Side-chain swaps in a minibinder against a bacterial serine/threonine phosphatase

The target was a serine/threonine-protein phosphatase from a Geodermatophilaceae bacterium, and the sequence used may represent just one domain of it. Its binding site combined a helical surface, rich in nonpolar side chains, with neighbouring loops that carried both acidic and basic residues.

Target sequence: MTSPSPAIAERWRVGAHSLLGARRGTNMDAFVLLPAEGIVVLADGMGSTRRGGEAARWAVQQFAEELAATQVRDESAVNGTVAAVQQRLVAEFAVQGALTGATTLCAVVADGDELLIVNLGDSRCHLLHDGGLLALTTDHTVAAHLVAVGAAEPDSPLARRTANHLRRYLGNPAGATADVTRHRLAATDAVLLSTDGVHGVLTVDQMTDIMLADHDPELTARRLVVAAVAAGGTDDATALVLRPVG

Starting minibinder, 92 residues long: MTRKEADKKLEELAKKLKDGKLTKEELIEEVKKVLIEYKGDRDIEVIDVSINGDPDNRLLVFDVPKSNMVALFDLKGGTVSFIPWKGKDEDN

Co-folded model of the target and the binder:
């Protein structure tokens, strides 16, 4: 019945690169890579407070530690982990009843020969398959909601002006439930996790070209982030790249 | 005013609209009052769009740019949500 596939480290090489945005005192993006545990997680800290980066760093560590301790890696376990992290984030970052930090969460979690893709917010996961880069996540923004309900066209002025208003994120009392989807990938597929400092600046074609140019995941992640800065990006920019071994 | 107090006031307005106790124009003015009391920003743009091309299924987008906030009001469903901007760092 079980078809154990190797942990991410046995099937994938993982590379990461992150740069502080031009107008930031601290990088509010955070990530944890536990490829031997089958966990790669990314967070983009948010809010008007200085503690957004602390929230992001705390959340990726808590999610990775909690999930790594879980014996069964299914959708229920992932959802339970997100709920626990949400509850503890509120407890850890509340000051006199006001939340001082919040964050997105986007993760890849190995379960046998499949990957669970976890998304809460507007960080993204893309699949590189047959020379094309396909989104595996849907942003939890006002823009994405308006498009989904037919109230705005993609790339319309309304969609652009609402692209950075998050409807779901860790720390949101109105919504911290993640999307959890399951994918079986071909042996040659690669995976990209990114914050909007990358995918909000580069087109899908630009990201695809960089993903296709080299098989080194660390170099690819660096090139994505550097390209975003060169294209005028001013936000913190982070990319995590998973490539097949061999 | 706290976020929770603002949410409660907007929910009360949504109920009044659903009960026929407010016109759309009255709702818009009352929502603006709540948003102004919550954030203090008086420059509020209201954008009225249809859902799925249905002229009777309206969504109001209240854009509060100086406060980096959006409120969405689904007129047919009588529901409302506050949606913050992802955030800005005040380092400079």
């Amino acid at each position: 019945m079980t078809s154990p596939s190797p942990a991410i480290a046995e099937r994938w090489r993982v590379g990461a690169h992150s740069l502080l945005g031009a107008r930031r005192g601290t990088n509010m993006d955070a990530f944890v890579l536990l490829p031997a545990e089958g966990i790669v997680v990314l967070a983009d800290g948010m809010g008007s407070t200085r503690r957004g980066g602390e929230a992001a760093r705390w959340a990726v560590q808590q999610f990775a530690e909690e999930l790594a301790a879980t014996q069964v890696r299914d959708e229920s376990a992932v959802n339970g982990t997100v709920a626990a992290v949400q509850q503890r984030l509120v407890a850890e970052f509340a000051v006199q009843g006001a939340l001082t930090g919040a964050t997105t969460l986007c993760a890849v979690v190995a379960d046998g020969d499949e990957l669970l893709i976890v998304n809460l917010g507007d960080s993204r996961c893309h699949l590189l398959h047959d020379g094309g880069l396909l989104a595996l996540t849907t942003d939890h923004t006002v823009a994405a909601h308006l498009v989904a309900v037919g109230a705005a066209e993609p790339d319309s002025p309304l969609a652009r002006r609402t692209a950075n208003h998050l409807r779901r994120y860790l720390g949101n009392p109105a919504g911290a439930t993640a999307d959890v989807t399951r994918h079986r990938l071909a042996a040659t597929d690669a995976v990209l996790l990114s914050t909007d400092g990358v995918h909000g600046v580069l087109t899908v074609d630009q990201m695809t070209d960089i993903m296709l140019a080299d098989h080194d995941p660390e170099l690819t992640a660096r090139r994505l982030v550097v390209a975003a800065v060169a294209a005028g990006g001013t936000d913190d920019a982070t990319a995590l790249v998973l490539r097949p071994v061999g | 005013m706290t976020r929770k107090e603002a949410d409660k006031k907007l929910e009360e307005l949504a109920k009044k609209l659903k009960d026929g106790k407010l016109t759309k124009e009255e709702l818009i003015e009352e929502v603006k009052k709540v948003l102004i009391e919550y954030k203090g920003d008086r420059d509020i743009e209201v954008i009225d769009v249809s859902i799925n091309g249905d002229p009777d299924n309206r969504l109001l987008v209240f854009d509060v740019p100086k406060s980096n906030m959006v409120a969405l009001f689904d007129l047919k469903g009588g529901t409302v949500s506050f949606i913050p901007w992802k955030g800005k760092d005040e380092d400079n």

All structures and binding outcomes described here were computed, so experiments might tell a different story.

The starting binder laid a sheet of strands across the site. Its Ile47, Val49 and Ile51 rested on the target's Leu158, Ala151 and Val149, respectively, while its Glu45 and Asp63 formed salt bridges with target Arg161. The fourth strand ran beside target Leu166, and the loop after it placed binder Lys86 among the target's Asp44, Asp122 and Asp196. Each variant was built from and compared with the working design, meaning the best design up to that point.

The first variant combined Glu45 to Met with Asn52 to Asp in the binder, and it ranked worse. Glu45 had paired with target Arg161, and the backbone of Asn52 had hydrogen-bonded to the backbone of target Val149. Methionine cannot form a salt bridge, which offered one plausible cause. However, the variant could not be placed reliably on the target, and neither swap was tried alone.

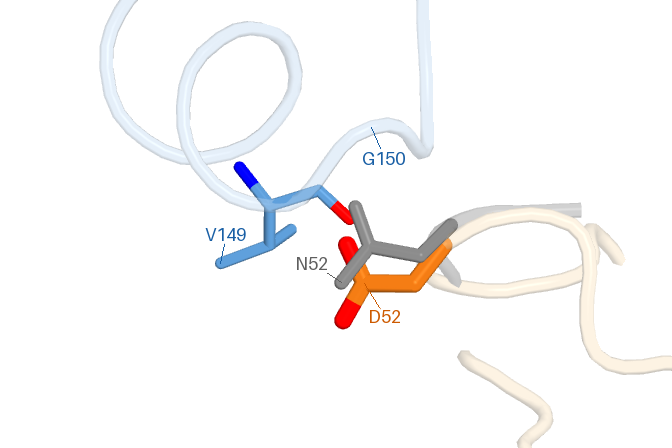
Binder Asn52 to Asp, overlaid on the earlier pose near target Val149 and Gly150, with the old side chain in gray, the new one in orange and target residues in blue. Each close-up shows one of several predicted models, with close polar atoms joined by dashes; the discussion ignores those that don't recur across predictions.

Swapping binder Pro84 to Asn left the ranking about the same. At the end of the fourth strand, proline had leaned on target Tyr169 and shared a backbone hydrogen bond with target Leu166. Asparagine made no lasting contact, and the binder shifted. Among other changes, its Glu45 lost the bridge to target Arg161, while its Val49 moved from target Ala151 to Leu146 and Val149. Gains and losses may have cancelled, and proline was kept.

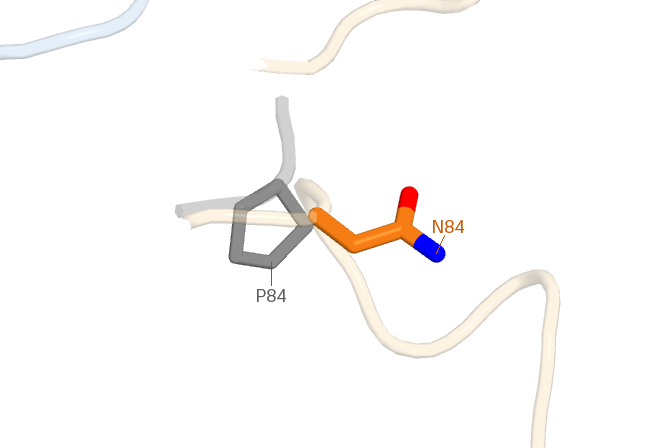
Binder Pro84 to Asn, with the old binder overlaid on the new pose and no target residue near enough to draw.

With Asn68 to Leu, in the third strand, the binder was predicted to bind more weakly. Asparagine had only grazed target His165, and the variant's position on the target was uncertain. So faint a contact did not explain the loss.

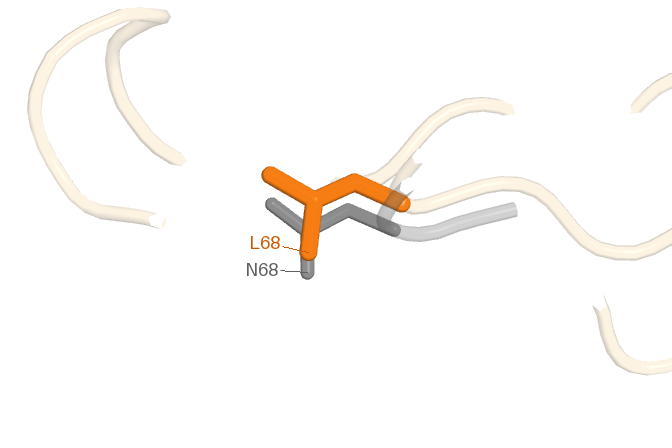
Binder Asn68 to Leu, with no target residue near enough to draw.

Binder Leu59 to Met, made together with Gly87 to Ser, ranked worse. Leu59 in the second strand had lightly brushed target Leu146, as Gly87 in the loop had brushed target Gly47. No dependable arrangement of the complex emerged. The loop may have needed glycine's flexibility, or the strand may have preferred leucine's shape, but the effects could not be separated. The starting sequence remained the working design.

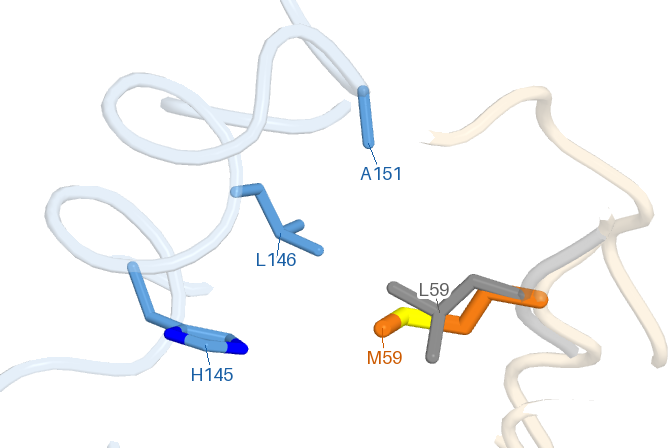
Binder Leu59 to Met, overlaid on the earlier pose near target His145, Leu146 and Ala151.

The next variant paired binder Ile51 to Val with Lys88 to Tyr and was predicted to bind more tightly. Valine sat against target Val149, as isoleucine had. Lysine had scarcely reached target Gly47, whereas tyrosine settled against both Gly47 and Met28. Elsewhere, binder Val61 met target Leu146, and binder Trp85 gained a backbone hydrogen bond to target Ser48. A broad ring can cover such a loop surface well, though neither swap could be credited alone. Both entered the working design.

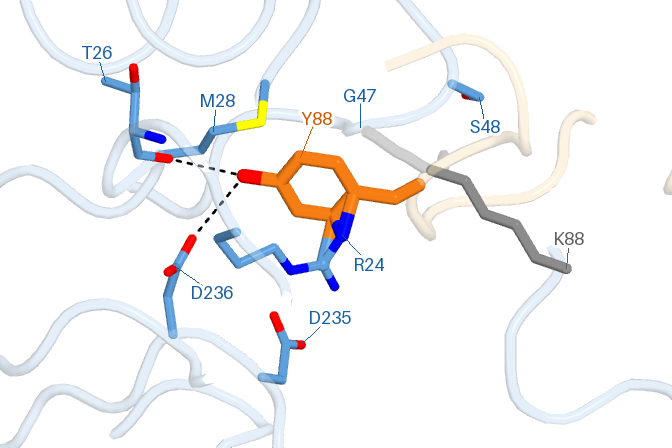
Binder Lys88 to Tyr, with target residues including Arg24, Met28, Gly47 and Ser48.

Changing binder Trp85 to His gave a variant that ranked better. Both residues lay against target Asn164 and His165 and made the backbone hydrogen bond to target Ser48, so the contacts did not account for the gain. One inference was that a smaller, more polar ring suited these polar neighbours. His85 was carried forward.

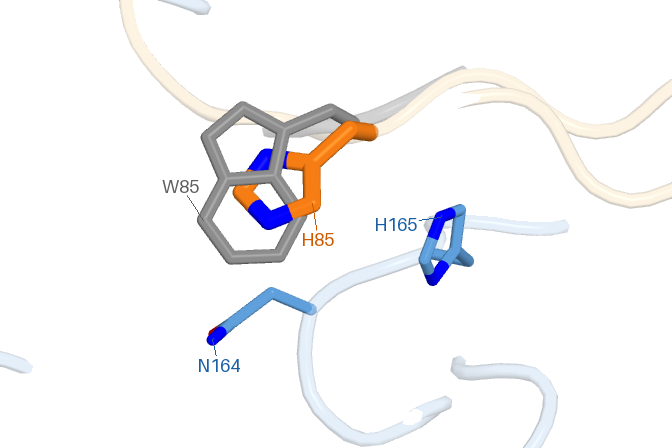
Binder Trp85 to His beside target Asn164 and His165.

A variant with binder His85 to Leu and Gly87 to Glu ranked far worse. Leucine kept histidine's contacts, although the adjacent binder Lys86 no longer lay against target Asn164. Glu87 formed a salt bridge with target Arg24 but also brought its negative charge close to target Asp44 and Asp235. That repulsion, the loss of polarity at position 85, or both could have been responsible. A new salt bridge has to be weighed against all the other charges around it.

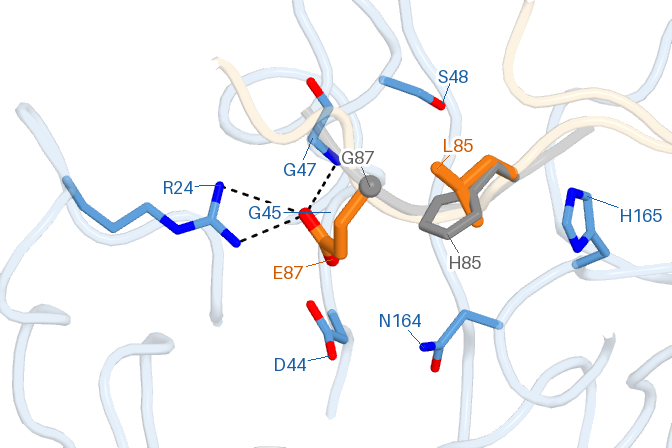
Binder His85 to Leu and Gly87 to Glu, with target residues including Arg24, Asp44, Asn164 and His165.

Binder His85 to Phe, on its own, was predicted to bind far more weakly. Phenylalanine touched the same target residues as histidine, while contacts elsewhere were reshuffled, and binder Lys86 again lost its packing against target Asn164. Histidine and tryptophan both have ring nitrogen able to form hydrogen bonds, which leucine and phenylalanine lack. The series therefore suggested a preference for a compact, polar ring, and His85 stayed.

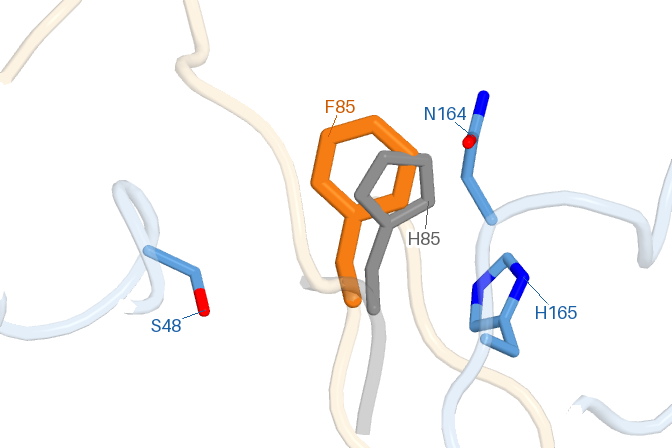
Binder His85 to Phe beside target Ser48, Asn164 and His165.

When binder Tyr88 was swapped to Glu, the ranking hardly moved. In the working design at this stage, tyrosine rested on target Arg24 and Gly47, whereas glutamate only skimmed Gly47 and Ser48. Binder Lys86 gained a salt bridge with target Asp44, which may have compensated. The ring thus appeared dispensable, and the earlier paired gain might have owed something to Val51 or to removing the lysine. Tyr88 was retained.

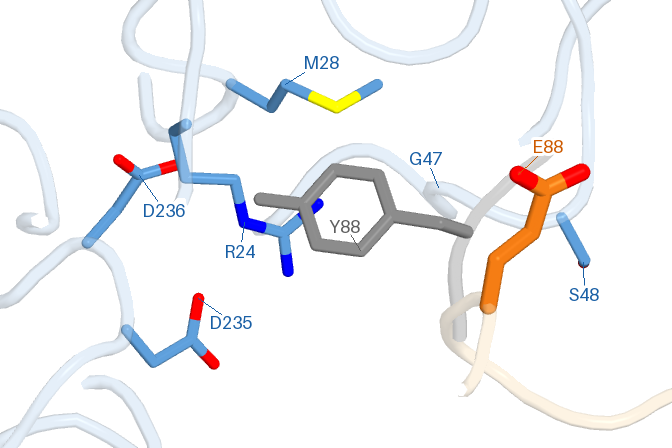
Binder Tyr88 to Glu, with target residues including Arg24, Met28, Gly47 and Ser48.

Ser81 to Gln, in the binder's fourth strand, ranked better. Serine had made no consistent contact, but glutamine hydrogen-bonded to both the backbone and the side chain of target Arg167. Binder Pro84 also came to rest on target Met46. The longer side chain probably spanned a gap that serine could not, and its amide can both donate and accept hydrogen bonds. Gln81 joined the working design.

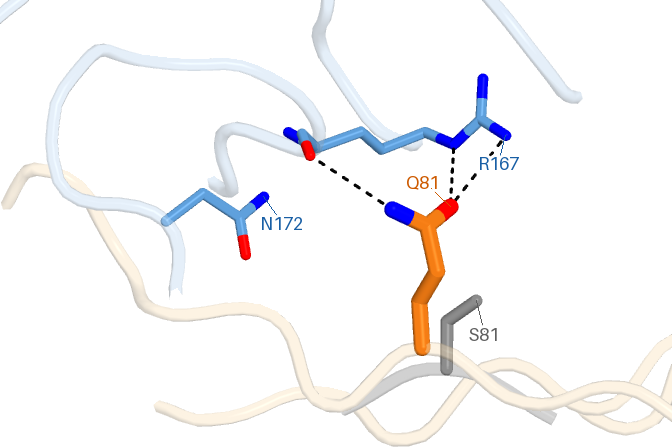
Binder Ser81 to Gln near target Arg167 and Asn172.

Further along that strand, binder Ile83 to Leu was predicted to bind about as tightly as the working design. Isoleucine had nestled among target Val142, His165, Leu166 and Arg167, of which leucine kept only Val142 and Arg167. Binder His85 lost its bond to target Ser48, while binder Lys86 picked up a salt bridge with target Asp44. The position seemed to tolerate either nonpolar shape, and isoleucine remained.

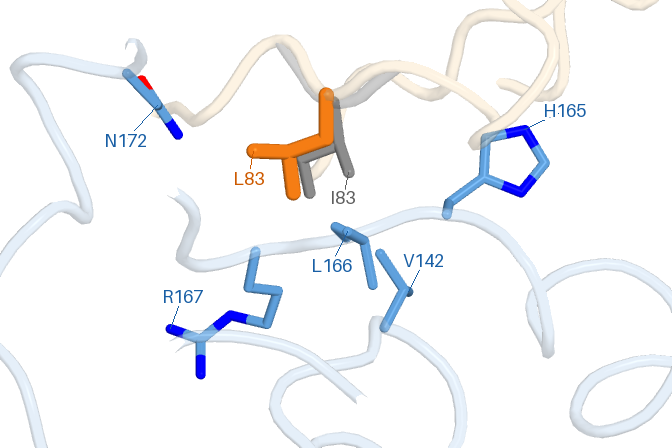
Binder Ile83 to Leu among target Val142, His165, Leu166, Arg167 and Asn172.

In the binder's first helix, Arg3 to Lys made no clear difference to the ranking. Arginine's hydrogen bond to target Tyr169 disappeared, and lysine found no regular partner. Either that bond contributed little, or a new backbone hydrogen bond between binder Asp89 and target Gly47 offset it. The swap was not adopted.

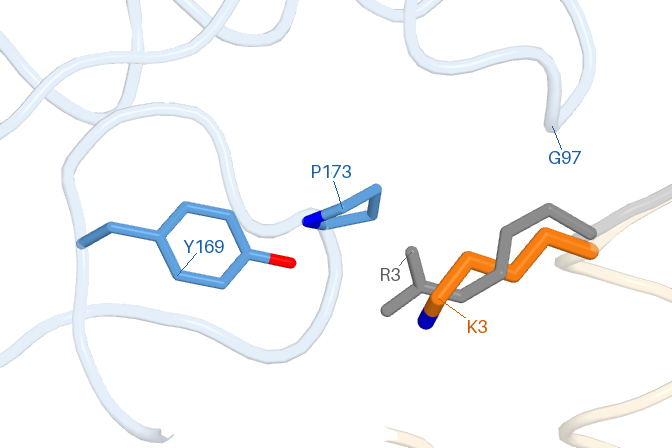
Binder Arg3 to Lys near target Gly97, Tyr169 and Pro173.

The variant carrying Val70 to Leu, in the binder's third strand, ranked far worse. Valine had touched target His165, and leucine reached target Val142 and Thr162 as well, but binder Val61 lost contact with target Leu146. The extra bulk may have propped the sheet away from the helix bearing Leu146, so that more contact at one position meant a poorer fit overall.

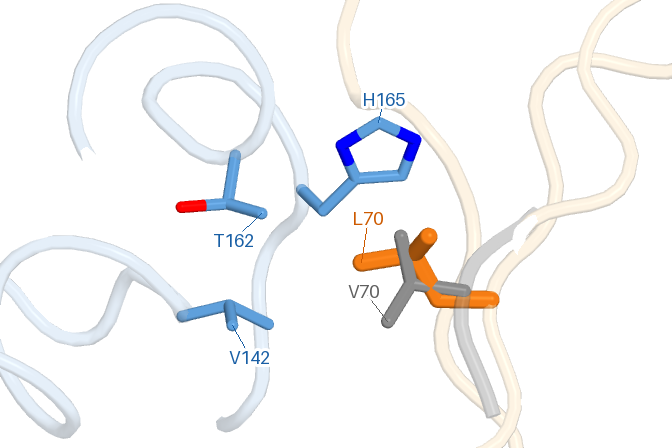
Binder Val70 to Leu beside target Val142, Thr162 and His165.

On the same strand, binder Leu72 to Trp was predicted to bind much more weakly. In the working design, leucine made only glancing contact with target His145, Leu146 and Arg167. Tryptophan pressed on target Val142, His145 and Leu146, while binder Val61 parted from Leu146 and binder Gln81 lost a hydrogen bond to Arg167. As at position 70, a larger side chain seemed to act as a wedge. Val70 and Leu72 both stayed.

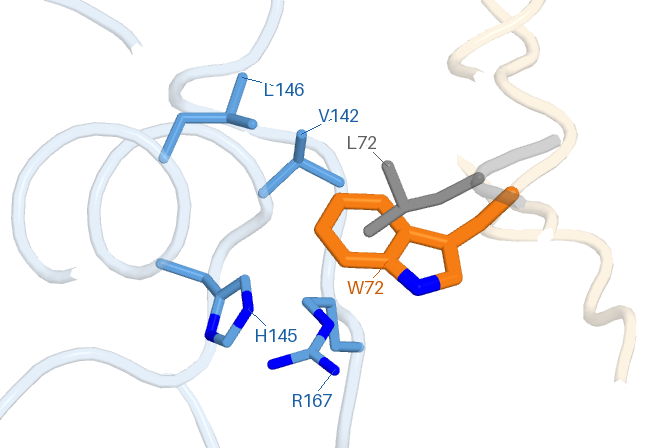
Binder Leu72 to Trp beside target Val142, His145, Leu146 and Arg167.

Near the binder's C-terminus, Asp91 to Glu ranked level with the working design. Aspartate had been just within reach of target Arg23, and glutamate held no stable contact. Keeping the same charge at the fringe of the interface apparently mattered little, and Asp91 was left in place.

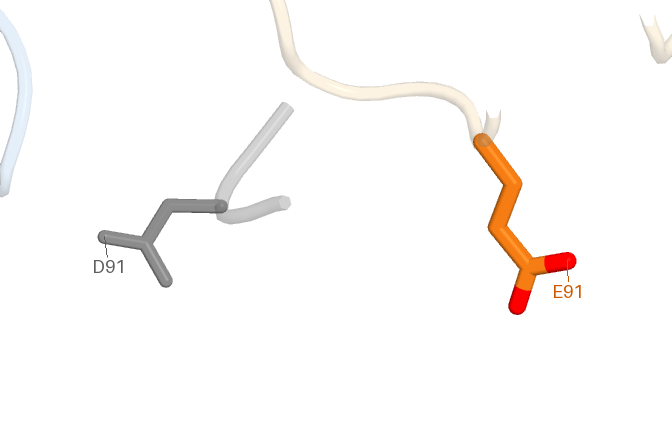
Binder Asp91 to Glu, with the old binder overlaid on the new pose and no target residue near enough to draw.

Combining binder Val49 to Leu with Ile83 to Leu produced a variant that ranked far worse. Val49 had sat against target Ala151, and Ile83 between target Val142 and the loop around Leu166, but the new contacts were unknown because the variant had no trustworthy placement. Since Ile83 to Leu alone had been neutral in this same working design, suspicion fell on the larger residue at position 49, by itself or in combination. Neither swap was kept.

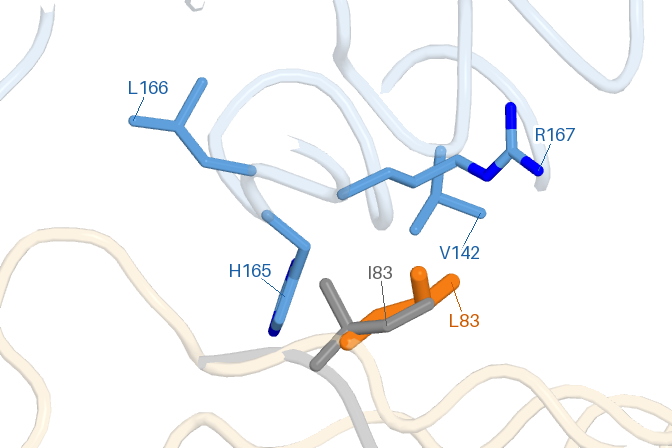
Binder Ile83 to Leu, overlaid on the earlier pose among target Val142, His165, Leu166 and Arg167.

The best design overall carried Ile51 to Val, Ser81 to Gln, Trp85 to His and Lys88 to Tyr. It ranked far better than the starting binder, and its interface was predicted with confidence.

Final sequence: MTRKEADKKLEELAKKLKDGKLTKEELIEEVKKVLIEYKGDRDIEVIDVSVNGDPDNRLLVFDVPKSNMVALFDLKGGTVQFIPHKGYDEDN

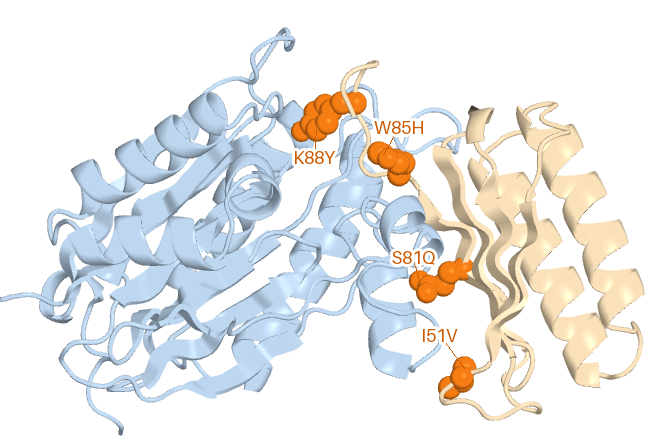
The whole final complex, with the target in pale blue, the binder in pale orange and the side chains that differ from the start as orange spheres.

Taken together, the predictions favored a binder with modestly sized nonpolar side chains on and beside its sheet. Binder Ile47, Val49, Val51, Val61 and Val70 met target Leu158, Ala151, Val149, Leu146 and His165, respectively, and either isoleucine or leucine served at position 83. Around them, the favored design set binder Glu45 against target Arg161 and binder Lys86 against target Asp122 and Asp196, although neither pairing was tested in isolation. The clearest preferences were for glutamine at binder position 81, long enough to hydrogen-bond with target Arg167, and for histidine's small polar ring at position 85. Binder positions 3, 84, 88 and 91 each tolerated a replacement. The predictions argued against added bulk at positions 70 and 72, and probably 49, against a purely nonpolar side chain at 85 and, less certainly, against a negative charge at 87 near the target's aspartates.